# Designing a minibinder around a cupin's phenylalanine

Let's begin with a phenylalanine, set on a loop just after a pair of glycines. It belongs to our target, a quercetin dioxygenase-like cupin family protein from Thermodesulfitimonas autotrophica. All the structures and binding outcomes you'll hear about are computed estimates, and none has been measured.

Here is the target: MFVGHVREKEEATVNLPGAAGVTKQSLIGPAEGWAGWVMRQFTLAPGGFTPRHQHPWPHINYVVAGAGQLYLEAQEYQLEPGTIAYIPGGAEHQFLNTGTKALIFLCIVPEEGDK

And here is our starting binder, 68 residues long: MREKVVEAFEKAKSPDDVIARLKRLARETGVRESLILNMAYWYARDRGDPNAEKYEEAMEEAAEREYR

Predicted complex (target, then binder):
């Protein structure tokens, strides 16, 4: 069992091609006792963006704070706190922070997607 | 923002002119140059533009300045 706070989790820069202004924290996964899955938190600085890409595993997203856009399969969705998304395996997507505040969202993936 | 990126391509005389117009757009709007250039890169790539790599390189240069 585990109870903690995100400030206890190390924040790492995402150094992927096609990304800018992105950090990640692994929050809860197998190390905390949850087998098979990992919950991560992403923080995009103002003007930050994840790569526009696809991967075989799905993920679930929940927007914690800020605003921005989600590109998903050639459509654009506006993001605000409380936005939820299910992005299936193989779907092309990108998160973009077009605003002036940090965009913060959760991302739950299978273990094989936590890289 | 997407509409303004598209407009830059429509009015520009060259790939360098696209980049200059998008840098001006960043200054006028306060939106990060690297984000605008990322949008330009994908707009160009989705259309099969042979110059798409120029926008990717410009985006990477901007990001390096902005986050270092």

That phenylalanine is the target's F49. The binder's helix 3 lies across it, reaching the target's Q94, L96 and R52, while the binder's tail meets the target's A20 and G21. A script mutates the best design so far, which we'll call the incumbent.

## 1. Positions 39 and 67

We start with M to I at position 39 and Y to F at position 67. In this design, binding is predicted to be stronger than at the start. On helix 3, methionine only grazes the target's Q69 and L96, whereas isoleucine packs against L96. In the tail, phenylalanine keeps tyrosine's contacts with the target's A20 and G21 and adds G47. Both changes plausibly improve nonpolar packing, but we can't divide the credit. Both carry forward.

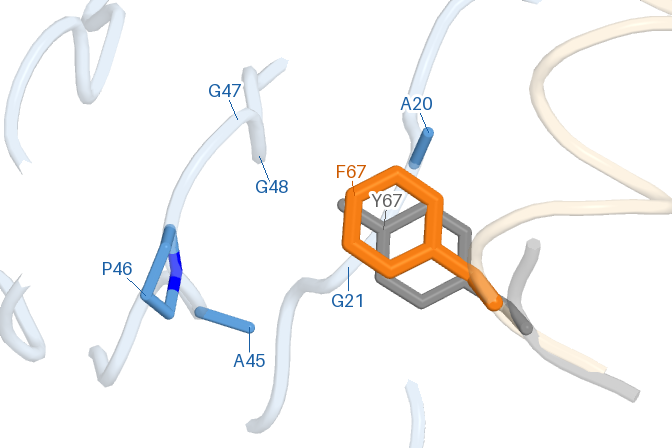
Y to F at position 67 near the target's A20, G21 and G47, with the old side chain gray, the new orange and target residues blue. Throughout, dashed lines are the polar contacts of just the one model drawn; only those that persist from model to model count as bonds in the text.

## 2. Position 38

Now N to L at position 38, on helix 3. We drop this design, as predicted binding is far worse. Asparagine rests on the target's F49 and hydrogen-bonds to Q94. Leucine is similar in size but cannot make that bond, which may be why no reliable bound arrangement emerges.

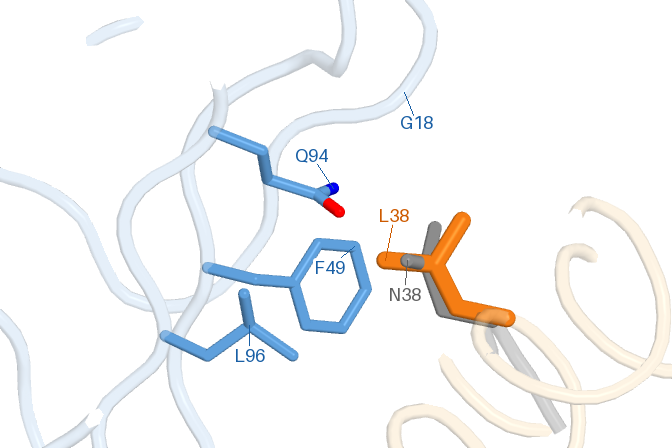
N to L at position 38, near the target's F49, Q94 and L96.

## 3. Position 42

For W to Q at position 42, the computed outlook is strongly negative. Tryptophan, a turn further along helix 3, packs against the target's R52, and aromatic rings make good partners for arginine's flat, charged end. Glutamine offers no ring, and the complex becomes uncertain. The tryptophan stays.

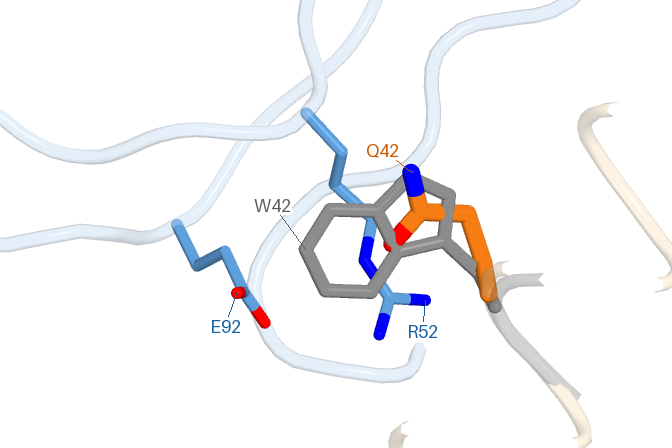
W to Q at position 42, near the target's R52 and E92.

## 4. Position 63

We try A to W at position 63, on helix 4, and modelled binding drops sharply. Alanine just brushes the target's A20. Tryptophan packs against it, but the binder's F67 loses its own contact there, so the big ring seems to displace a useful neighbour. We keep alanine.

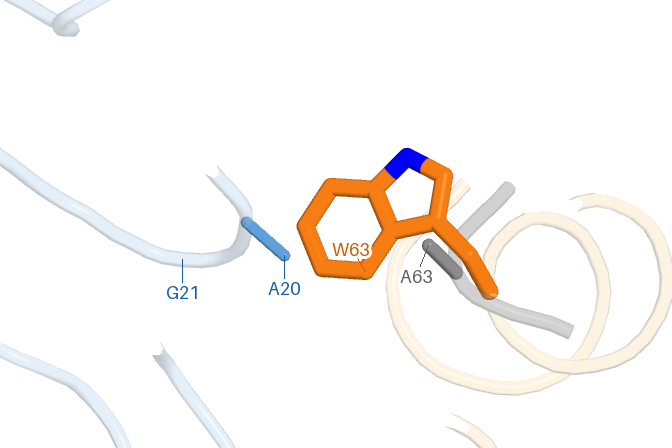
A to W at position 63, beside the target's A20 and G21.

## 5. Position 59

With M to G at position 59, the predicted association is much weaker than the incumbent's. Methionine reaches from helix 4 to the target's F49. Glycine removes that side chain and tends to loosen helices, and either effect could explain why we get no trustworthy placement. Methionine remains.

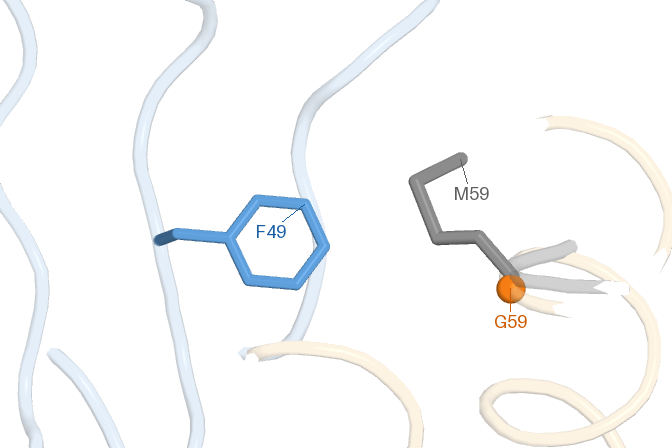
M to G at position 59, laid onto the earlier design's pose beside the target's F49.

## 6. Position 46

Next is S in place of D at position 46, another design to discard, with far poorer predicted binding. Aspartate on helix 3 forms a salt bridge with the target's R52. Serine, short and neutral, makes no lasting contact, and the binder's L35 also loses a contact with the target's N97. The missing charge pair is the likely cause.

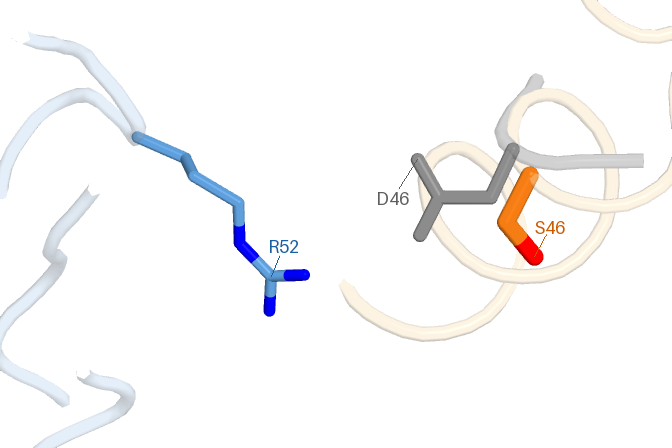
D to S at position 46, near the target's R52.

## 7. Position 34

For S to W at position 34, the binding forecast is very unfavorable. Serine, on helix 3, sits just at the edge of contact with the target's G47 and F49. With tryptophan, no convincing complex forms, presumably because there is too little room. The incumbent stands.

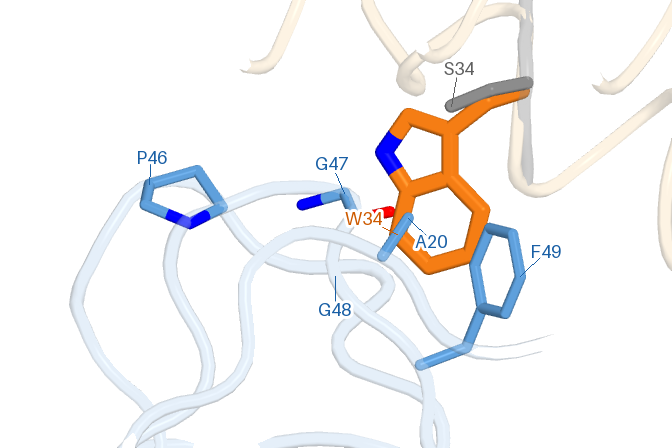
S to W at position 34, laid onto the earlier design's pose near the target's G47 and F49.

## 8. Position 57

We try E to K at position 57, and modelled binding holds about steady. Neither residue at this helix 4 position touches the target consistently, which probably explains why even a charge reversal passes unnoticed. We stay with glutamate.

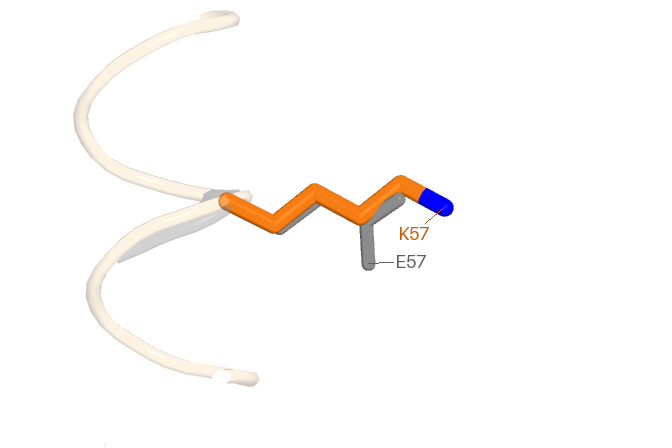
E to K at position 57, with no target residue close enough to draw.

## 9. Position 32

With R to K at position 32, the predicted grip is stronger than the incumbent's. From a binder loop, both residues hydrogen-bond to the backbone of the target's P46 and pack on G47. The contacts don't explain the gain, but lysine joins the incumbent.

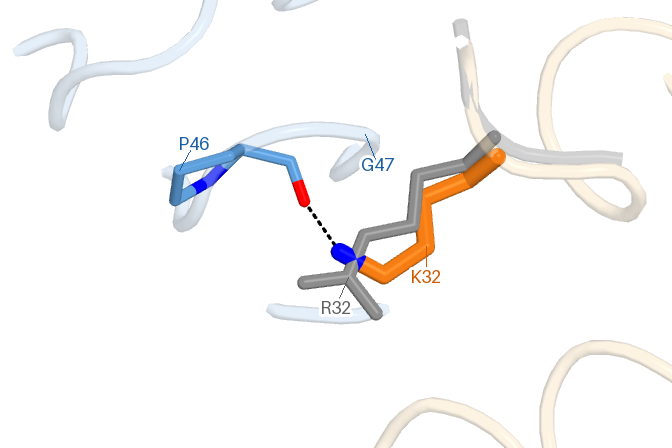
R to K at position 32, beside the target's P46 and G47.

## 10. Position 34

Now S to A at position 34. This one is a keeper, predicted to bind better. Alanine sits against the target's F49, much as serine does. A methyl group probably suits that ring better than a hydroxyl, and alanine also favors helices. Recall the tryptophan here: small and nonpolar seems to fit.

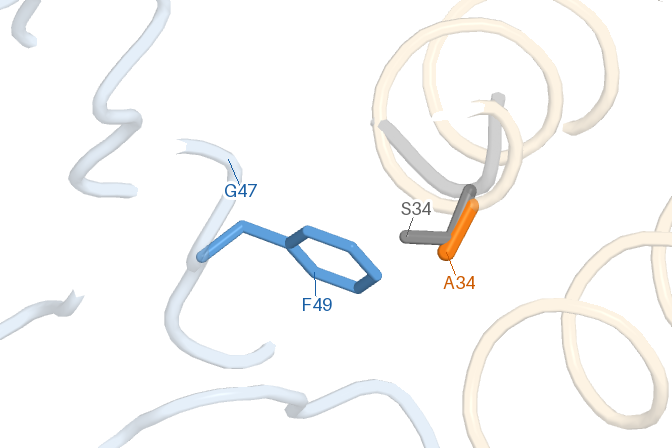
S to A at position 34, near the target's G47 and F49.

## 11. Position 63

For A to F at position 63, the computed outlook is negative, though less so than with tryptophan. Phenylalanine turns alanine's glancing touch on the target's A20 into real packing, and the binder's R2 gains contact with the target's E76. But the binder's A34 and M59 both lose the target's F49. Again, bulk here appears to disturb other contacts, so alanine stays.

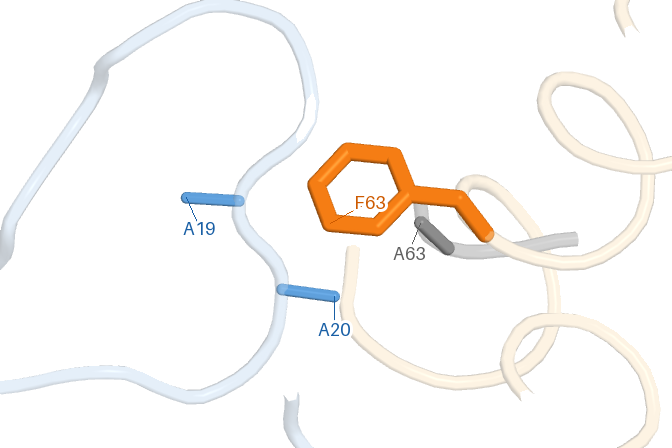
A to F at position 63, beside the target's A19 and A20.

## 12. Position 59

We try M to F at position 59, and predicted binding hardly moves. Phenylalanine preserves the packing on the target's F49 and adds G18. Taken with the glycine result, this suggests that either sizeable nonpolar side chain will serve. The incumbent keeps methionine.

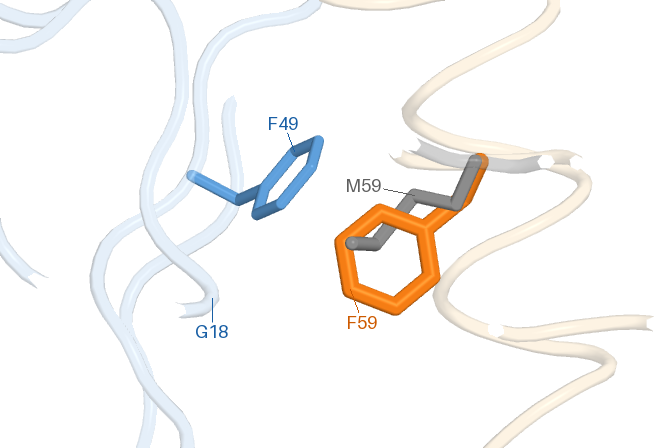
M to F at position 59, near the target's G18 and F49.

## 13. Position 35

With L to K at position 35, modelled binding is far weaker, so we keep leucine. From helix 3, leucine nestles among the target's G47, F49, L96 and T98. Lysine holds G47 and F49 but loses L96 and T98, while the binder's F67 picks up the target's A45. A charge is probably unwelcome in this largely nonpolar patch.

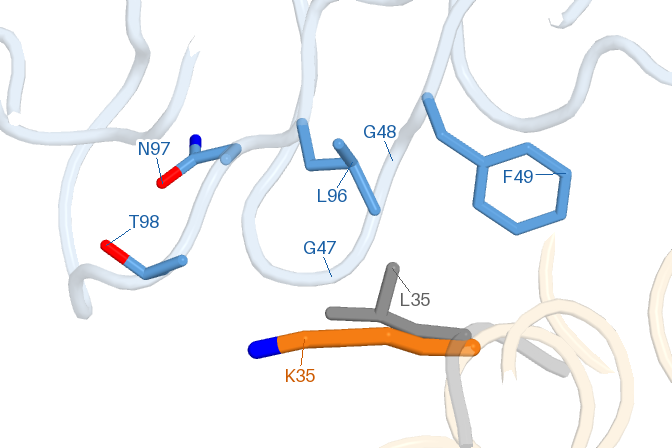
L to K at position 35, among the target's G47, F49, L96 and T98.

## 14. Position 38

Next, N to H at position 38. We set it aside, since it is expected to bind much worse. Histidine still touches the target's F49 and hydrogen-bonds to Q94, even packing against it, but the binder's A34 loses F49. So a hydrogen bond alone seems insufficient; asparagine's compact shape probably matters too.

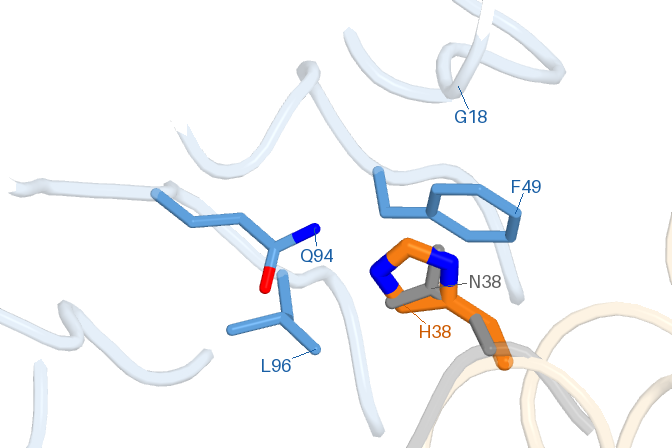
N to H at position 38, near the target's F49 and Q94.

## 15. Positions 35 and 42

For L to F at position 35 together with W to D at position 42, the predicted outlook is very poor. Phenylalanine keeps leucine's partners, and aspartate, like tryptophan, touches the target's R52. Elsewhere, the binder's R45 comes close to the like-charged R52, its K32 loses the target's G47, and its F67 gains the target's A45. Losing tryptophan is a reasonable suspect, given the glutamine result, but neither mutation is isolated. Neither carries forward.

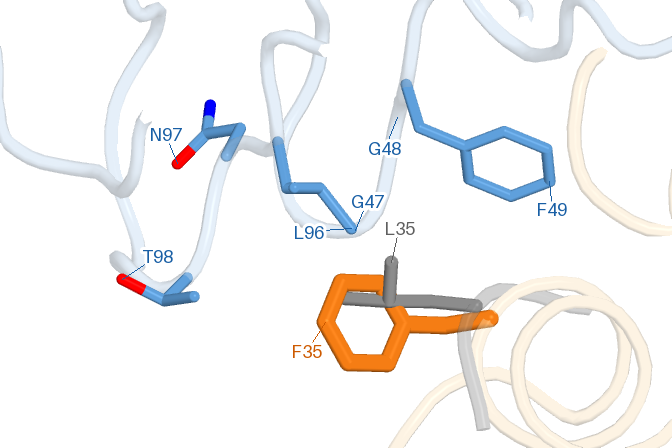
L to F at position 35, among the target's G47, F49, L96 and T98.

## 16. Position 46

We try D to N at position 46, and modelled binding falls, though less than with serine. Asparagine has aspartate's shape without its charge, and the salt bridge to the target's R52 fades to a faint touch. The binder's F67 gains the target's A45, but charge looks more valuable, and aspartate stays.

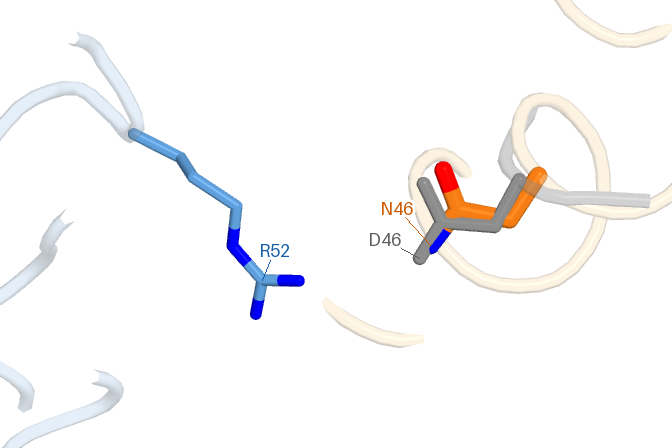
D to N at position 46, near the target's R52.

## What this target wants

Our best design comes from design 10, carrying K32, A34, I39 and F67. It is predicted to bind far better than the start, with a confidently modelled interface.

Here is its sequence: MREKVVEAFEKAKSPDDVIARLKRLARETGVKEALILNIAYWYARDRGDPNAEKYEEAMEEAAEREFR

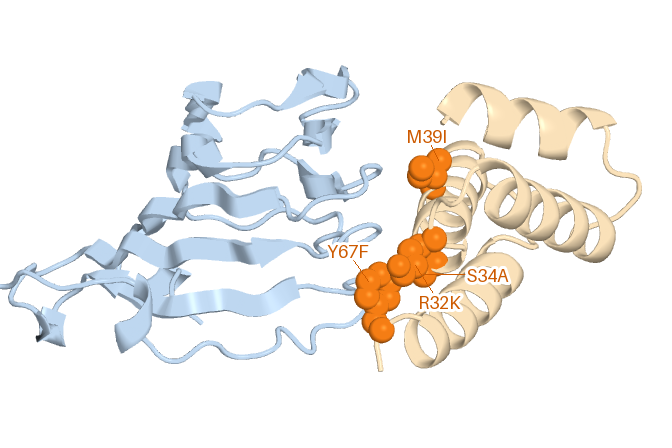
The final complex, with the target pale blue, the binder pale orange and side chains that differ from the start as orange spheres.

So what do the predictions favor? Surround the target's F49 with a small alanine at binder position 34, leucine at 35 reaching L96 and T98, asparagine at 38 bonding to Q94, and methionine or phenylalanine at 59. Meet the target's R52 with tryptophan at 42 and a negative charge at 46. By the target's glycine-rich loops, they favor lysine at 32 and phenylalanine at 67, the latter tested only together with isoleucine at 39.

They argue against large rings at 34 and 63, lysine at 35, leucine or histidine at 38, glycine at 59, and giving up either partner of the target's R52. Here, the predicted gains come from modest changes around contacts the binder already has.